# Nanobody mutations at the surface of a fungal expansin-like protein

A tryptophan, with its large aromatic ring, stands out on one strand of the binding site examined here, amid glycine-rich loops and short helices. The target is an expansin-like EG45 domain-containing protein from Leotiomycetes, and the binder is a nanobody, numbered sequentially along its chain. All structures and effects on binding are computed predictions, not measurements.

Target sequence: MHLSTTLSFAAATLPLAYGAILAERATSARATWYGGTNAGACSFNGYTRPSGVYGAALGLNLYGKAAQCGACVSITNGSGKKIIAMVVDECPSGCAGKTFDLFPDGFAALANPSAGEIDISWDYVTCPVTGPFKLRTKSGSSQHWFAIQVYNANQAITKVEISADGSSWTSASRETYNYWLLPSGTNGATTVQVRVTAKSGKSIVTKNVSVAEGSTATAESNF

Starting nanobody: QVQLQESGGGLVQPGGSLTLSCAASGYPFEDLLIGWFRQAPGKENEGVAAIAVGYGITTYADSVKGRFTISRDNAKDTVYLRMNSLKPEDTAIYYCASIRSGLLKRSNADYWGQGTQVTVSS

Here is the predicted structure of the unmutated complex.
């Protein structure tokens, strides 16, 4: 009775040159500040950001078609001071060569406002929201022209799909004002199911969503 | 659209003080970011100070820091620039403007007042 060999195999893996090139996790950029409100390009009128999350406008190069609306970022100044901000707006001409235009209180947390412009590093982070994400329909939404917004999500949203029956799904198009649109409407349906897919690839379906303007619905969870 | 009207300019001796006013209308006052700019003869327009009205957060150019104070009165929809320890180089036409950014550059200003002259001379 002898266990003749216990072989410990140390698999030597070559370090990827990739790791040396990607040692820095955060992106270097510049930030300014402005008199922003939640009524910016992301159309978050009436939405209250989570406590401790500042507002930001995103530079044109990254804003795109609202792709980062509602995403949170960690922003670090040159002395290591950090804030979390949510993208709620687009920064067109004032952000030439800069990544963020911060709300005044967010900038003041990182530097004296008289600096006007500072060097930062930043990275996307999960938003510290509480509770499920929510849905709301746009003014003018109906079964003939449907538009819906996802808000209070803890990640950026990459896809929104609509179904009347839970089996046949149609992709909505994201507009620059951060609503997901079916321009031909919902094919007669007055309530729909809405499948929301986050940047992580996770999807959540919300049922019994009214297509009528000014409607709200609450998802079962966040991502 | 926001409308801005300056007042309070005048002649003052070196070391003296003046307070400029900028009355705002046509837009929610607490949503404004208002800046003061100045234009001296033969010089480029320069930013002086700004205030995010709803936040009370202020910024100053280095040339005026410690001498000038920007403030607001929400009851009167008015922004003030209190200028102390005035020097001859402070002589200029002073403008208030609605600005898009706390970066005190003319290119960030959307709407301008008509200006008020400040002259510092013995």
């Amino acid at each position: 009775m002898h266990l003749s060999t216990t072989l410990s195999f140390a698999a030597a893996t070559l370090p990827l040159a990739y790791g040396a090139i990607l040692a820095e996790r955060a992106t270097s950029a510049r930030a300014t500040w402005y008199g922003g409100t939640n009524a910016g390009a992301c159309s978050f009128n009436g939405y209250t950001r989570p406590s401790g999350v500042y507002g930001a406008a995103l530079g044109l190069n990254l804003y795109g078609k609202a792709a980062q609306c509602g995403a949170c970022v960690s922003i670090t100044n040159g002395s290591g001071k950090k804030i979390i901000a949510m993208v709620v707006d687009e920064c067109p001409s004032g952000c030439a060569g800069k990544t963020f235009d911060l709300f005044p209180d967010g900038f003041a947390a990182l530097a004296n406002p008289s600096a006007g412009e500072i060097d930062i590093s930043w990275d996307y982070v999960t938003c510290p929201v509480t509770g499920p994400f929510k849905l709301r329909t746009k003014s003018g939404s109906s079964q003939h022209w449907f538009a819906i917004q996802v808000y209070n999500a803890n990640q950026a949203i990459t896809k929104v799909e609509i179904s009347a029956d839970g089996s046949s799904w149609t992709s909505a198009s994201r507009e620059t004002y951060n609503y997901w649109l079916l321009p031909s409407g919902t094919n007669g349906a007055t309530t729909v199911q809405v499948r929301v897919t986050a940047k992580s690839g996770k999807s959540i379906v919300t049922k019994n969503v009214s297509v009528a303007e000014g409607s709200t619905a609450t998802a079962e969870s966040n991502f | 659209q926001v409308q801005l009207q300056e007042s309070g300019g005048g002649l003052v001796q070196p070391g003296g003080s003046l307070t400029l006013s900028c009355a705002a209308s046509g837009y929610p006052f607490e949503d404004l970011l208002i800046g003061w700019f100045r234009q001296a003869p033969g010089k480029e327009n320069e930013g002086v100070a700004a205030i995010a009205v709803g936040y009370g957060i202020t910024t100053y150019a280095d040339s005026v820091k410690g001498r000038f104070t920007i403030s607001r009165d929400n009851a009167k929809d008015t922004v003030y620039l209190r200028m102390n320890s005035l020097k001859p180089e402070d002589t200029a036409i002073y403008y208030c403007a609605s600005i898009r950014s706390g970066l005190l550059k003319r290119s960030n200003a959307d709407y301008w007042g008509q200006g008020t002259q400040v002259t510092v001379s013995s």

Each variant is made from, and compared with, the template, meaning the best design up to that point.

## 1. Positions 100 and 101

The first variant changes R to D at position 100 and S to L at position 101, both in CDR3. The arginine grazes the target's Y34, G35 and D101, and the serine hydrogen-bonds to the backbone of target W33.

Computed binding is essentially unchanged, and the starting design remains the template. The aspartate only brushes target Y34, while the leucine loses the hydrogen bond and rests lightly against target T32, W33, Y34 and D101. Opposing effects could be hidden in this pair.

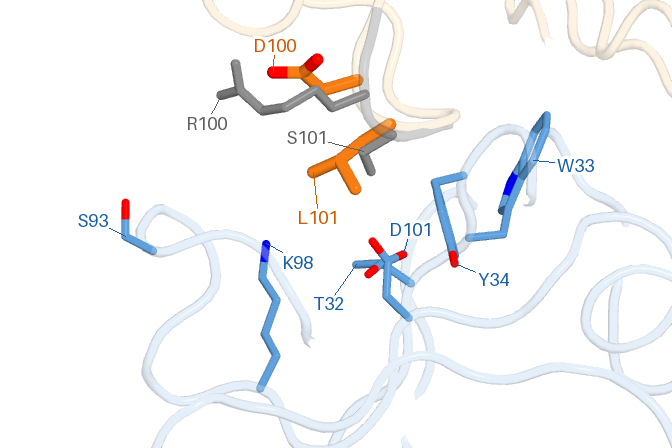
R to D at position 100 and S to L at position 101, with old side chains in gray, new ones in orange, and target residues including T32, W33, Y34 and D101 in blue. Here and below, any dashes link polar atoms that lie close in one sampled model; the text goes by what most predictions agree on, which may be fewer bonds.

## 2. Position 101

The same serine, bonded to the backbone of target W33, now changes alone: S to F at position 101.

This mutation is predicted to strengthen binding and enters the template. The ring lies against target T32, C91, G94, C95, K98 and D101. Elsewhere, binder I57 gains contact with target W33, and binder Y60 loses a backbone hydrogen bond to target S114. Covering a patch that serine is too small to reach probably outweighs the lost hydrogen bonds.

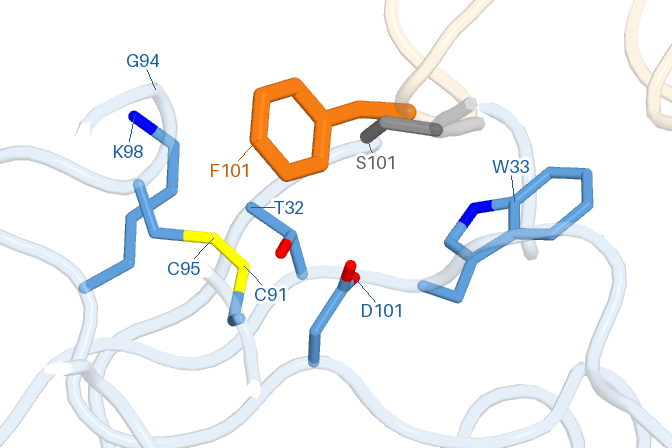
S to F at position 101, with target T32, C91, G94, C95, K98 and D101.

## 3. Positions 32 and 55

This variant combines L to A at position 32 in CDR1 with Y to F at position 55 in CDR2. The leucine skims target G35, and the tyrosine sits against target F103, P104 and D105.

The result is expected to be a stronger binder and becomes the template. Both new residues keep their predecessors' partners, so the contacts do not explain the gain, and neither mutation can be credited alone.

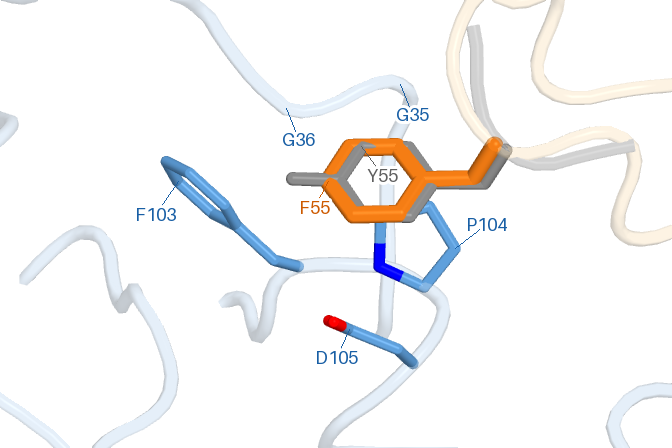
Y to F at position 55, with target F103, P104 and D105.

## 4. Position 102

The mutation is G to K at position 102, where the CDR3 glycine forms a backbone-to-backbone hydrogen bond with target W33.

Computed binding goes down sharply, and the template keeps its glycine. No reliable bound arrangement emerges. Glycine permits close approach and unusual backbone angles, so lysine may crowd the target or distort the loop.

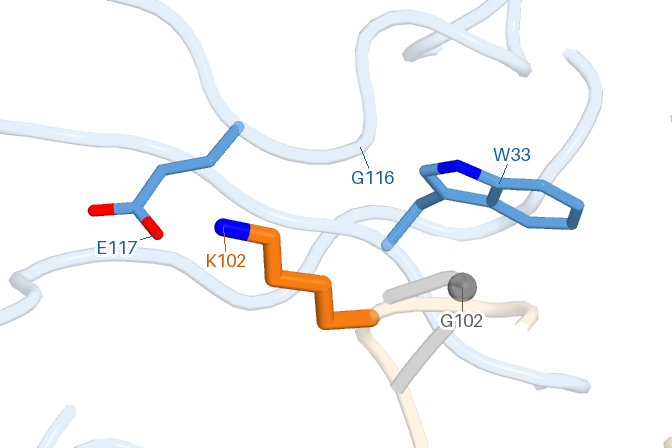
G to K at position 102, with target W33, G116 and E117.

## 5. Positions 52 and 101

Here A to G at position 52 accompanies F to H at position 101. The CDR2 alanine touches target P104, and the phenylalanine covers target G94, C95, K98 and D101.

The pair is predicted to destabilize the complex severely and is discarded. The variant cannot be placed on the target with confidence. Losing a methyl group beside the proline, making the ring more polar, or both could be responsible.

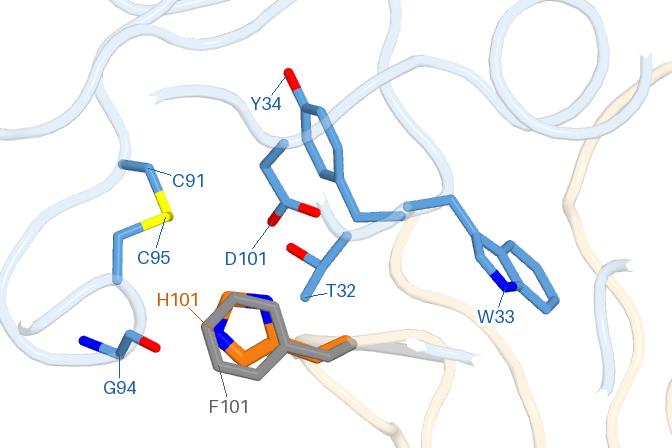
F to H at position 101, with target T32, C91, G94, C95 and D101.

## 6. Position 55

F to G at position 55 removes the side chain that rests on target F103, P104 and D105.

This is expected to hurt binding greatly, so phenylalanine stays. The position of the nanobody becomes uncertain. The ring probably anchors CDR2 on the target's phenylalanine and proline, and glycine may also loosen the loop.

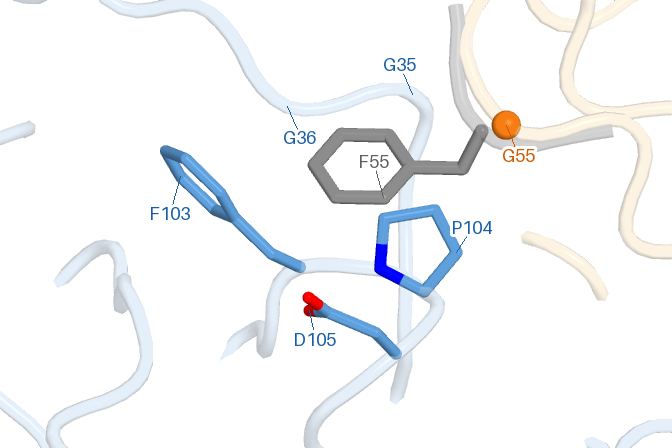
F to G at position 55, with target F103, P104 and D105.

## 7. Position 101

F to W at position 101 enlarges the ring that meets target G94, C95, K98 and D101.

Computed binding goes down, and the template is retained. Tryptophan keeps target G94 and C95 but trades K98 and D101 for T32 and Y34, while binder L103 loses its contact with target G116. The bulkier ring seems to sit differently and disturb the neighboring part of CDR3.

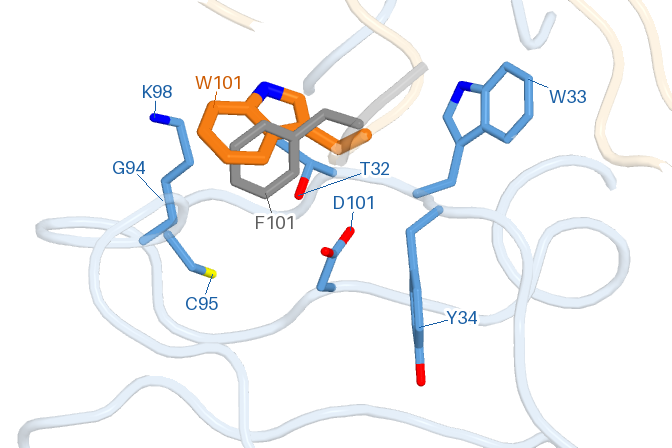
F to W at position 101, with target T32, Y34, G94, C95, K98 and D101.

## 8. Positions 103 and 108

CDR3 receives L to D at position 103 and N to T at position 108. The leucine lies against target G116, and the asparagine has no lasting contact with the target.

Together they are predicted to stabilize the complex, and both are carried forward. The threonine makes no steady contact either. The aspartate stays on target G116 but comes close to the like charge of target E117, which would ordinarily be unfavorable. However, binder R106 now forms a salt bridge with E117, which may offset the repulsion. Which mutation brings this about is unresolved.

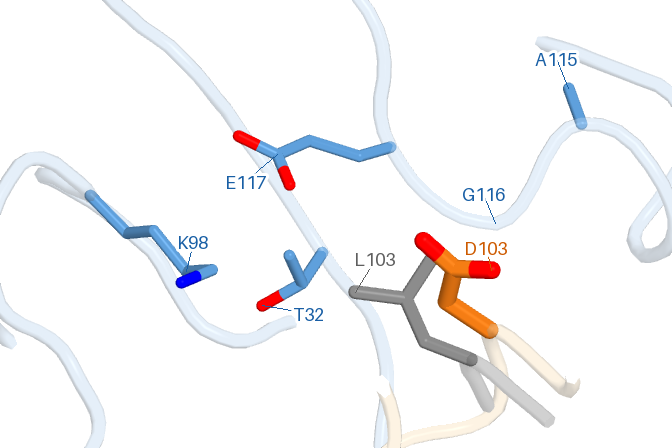
L to D at position 103, with target A115, G116 and E117.

## 9. Position 33

L to I at position 33 reshapes a CDR1 side chain that presses on target W33 and Y34.

The variant is expected to be a weaker binder, and leucine is kept. Isoleucine adds target G35, and binder G102 gains a backbone hydrogen bond to target W33. However, binder D31 loses its hydrogen bond to the backbone of target N38, and binder T59 loses contact with target W33 and P113. Branching nearer the backbone may shift how the nanobody sits.

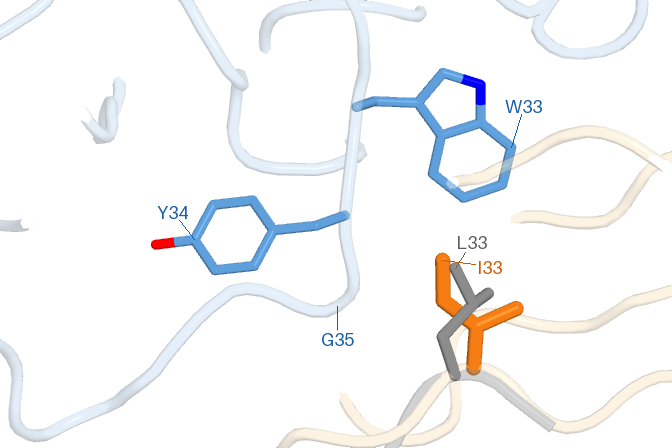
L to I at position 33, with target W33, Y34 and G35.

## 10. Positions 100 and 107

The next variant pairs R to H at position 100 with S to R at position 107, both in CDR3. In the template, R100 only skims target W33, Y34 and P92, and S107 has no persistent partner on the target.

Computed binding goes up, making this the new template. The histidine settles against target Y34 and hydrogen-bonds to target D101, while the new arginine makes no steady contact. A compact polar ring plausibly suits the aromatic and acidic neighbors, although its effect is not isolated.

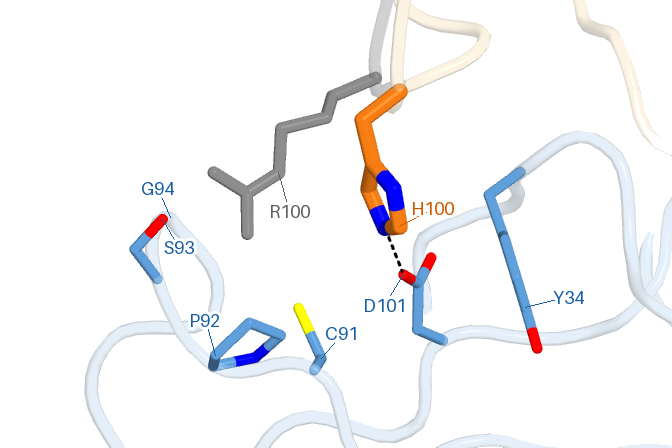
R to H at position 100, with target Y34, P92 and D101.

## 11. Positions 55 and 106

The mutations are F to H at position 55 and R to N at position 106. The phenylalanine contacts target F103, P104 and D105. The CDR3 arginine makes the salt bridge with target E117 and hydrogen-bonds to the backbone of target G94.

The combination is predicted to weaken binding and is not adopted. Histidine retains target P104 and D105 but not F103, the asparagine has no stable partner, and binder I57 loses contact with target D105. Either the reduced nonpolar packing or the missing arginine bonds could account for the decline.

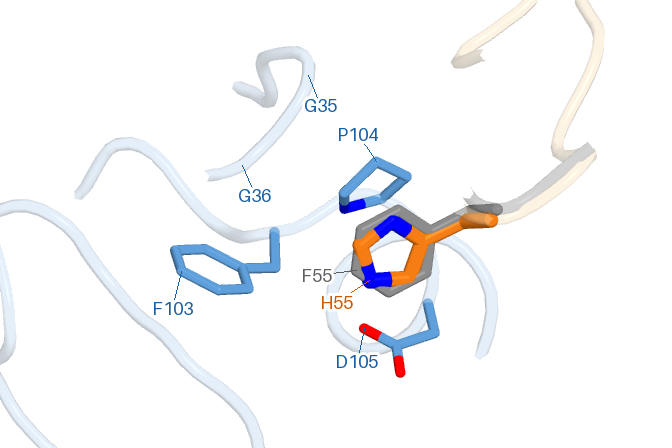
F to H at position 55, with target F103, P104 and D105.

## 12. Positions 33 and 103

L to Q at position 33 is combined with D to H at position 103. The leucine contacts target W33 and Y34, and the aspartate sits on target G116, near E117.

A much weaker binder is expected, leaving the template as it is. No dependable model of the complex results. A polar amide may suit the target's aromatic residues poorly, or a ring may not fit beside target G116.

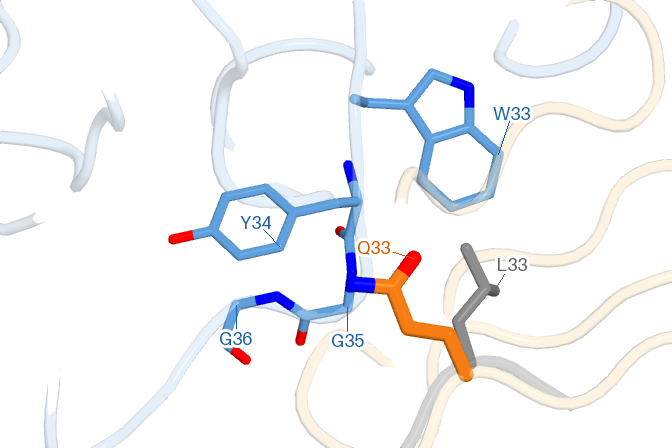
L to Q at position 33, laid onto the earlier design's pose, with target W33, Y34, G35 and G36.

## 13. Positions 31 and 100

This variant carries D to L at position 31 and H to D at position 100. The CDR1 aspartate touches and hydrogen-bonds to target T37, while the histidine lies on target Y34 and bonds to target D101.

These changes are expected to hurt binding, and neither is kept. Leucine still touches target T37 but cannot make the side-chain hydrogen bond. The new aspartate contacts target P92 in place of Y34 and D101. The lost hydrogen bonds are a likely cause, though the two effects cannot be separated.

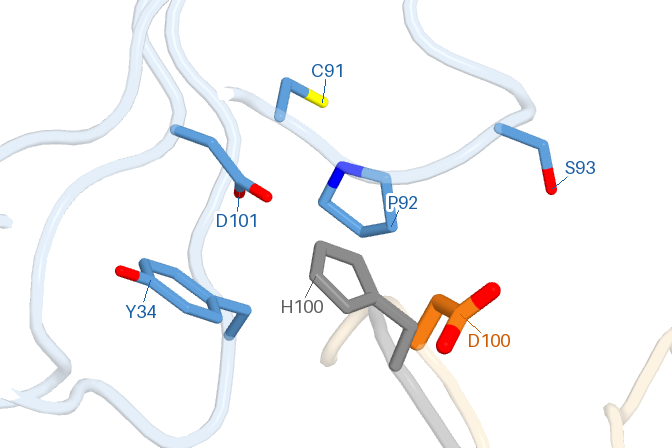
H to D at position 100, with target Y34, P92 and D101.

## 14. Position 33

L to F at position 33 places a ring where leucine meets target W33 and Y34.

The mutation is predicted to destabilize the complex, so leucine remains. Phenylalanine keeps both partners and adds target G35, but binder D31 loses its hydrogen bond to target T37. As with isoleucine, reaching G35 coincides with a lost bond at binder position 31, suggesting that a different shape here displaces CDR1.

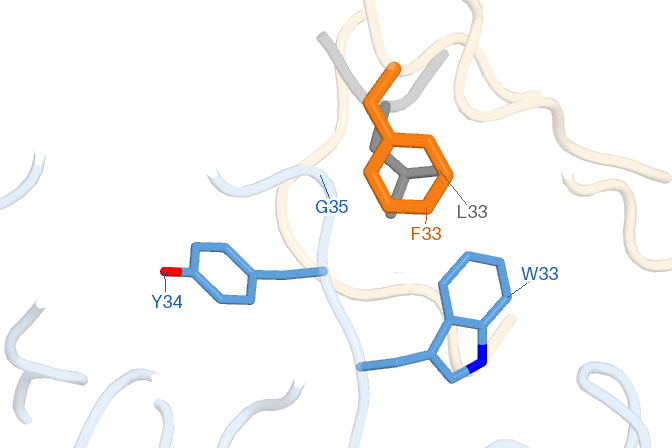
L to F at position 33, with target W33, Y34 and G35.

## 15. Positions 55 and 103

F to S at position 55 comes with D to Y at position 103. The phenylalanine rests on target F103, P104 and D105, and the aspartate lies against target G116, close to E117.

Computed binding falls steeply, and the template stands. The prediction offers no trustworthy placement. Given the result with glycine at position 55, losing the ring may be explanation enough, although the bulky tyrosine could contribute.

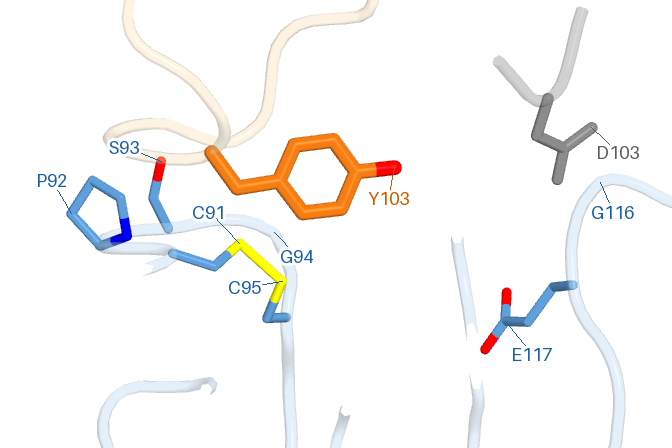
D to Y at position 103, laid onto the earlier design's pose, with target G94, C95, G116 and E117.

## The final design and what the predictions favor

Variant 10 is the best design overall. It carries A32, F55, H100, F101, D103, R107 and T108, has a confidently modelled interface, and is expected to be a much stronger binder than the starting nanobody.

Final nanobody: QVQLQESGGGLVQPGGSLTLSCAASGYPFEDALIGWFRQAPGKENEGVAAIAVGFGITTYADSVKGRFTISRDNAKDTVYLRMNSLKPEDTAIYYCASIHFGDLKRRTADYWGQGTQVTVSS

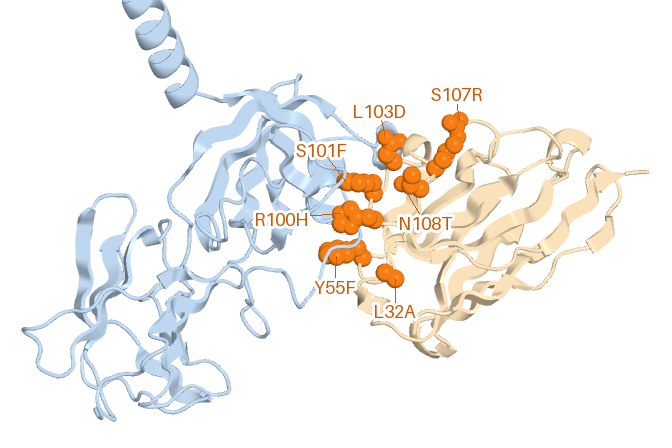
The whole final complex, with the target in pale blue, the binder in pale orange, and side chains that differ from the start as orange spheres.

The predictions favor a binder that surrounds target W33 and Y34. Binder G102 pairs with the backbone of W33, L33 lies against both residues, and I57 and T59 connect W33 with target P113. Single mutations give the clearest support to leucine at binder position 33, glycine at 102, and phenylalanine at both 55 and 101. The ring at 55 covers target F103 and P104, beside binder A52, and the ring at 101 covers target T32, C91, G94 and C95.

Polar contacts appear useful too, though the evidence comes from paired mutations: binder D31 with target T37, binder H100 with target D101, and binder R106 with target E117. Aspartate is tolerated at binder position 103, whereas both variants with a ring there are predicted to bind far more weakly.

The predictions argue against removing the ring at binder position 55, putting lysine at 102, enlarging 101 to tryptophan, or reshaping the leucine at 33. On this target, a new contact can apparently cost more than it gains if it disturbs those already in place.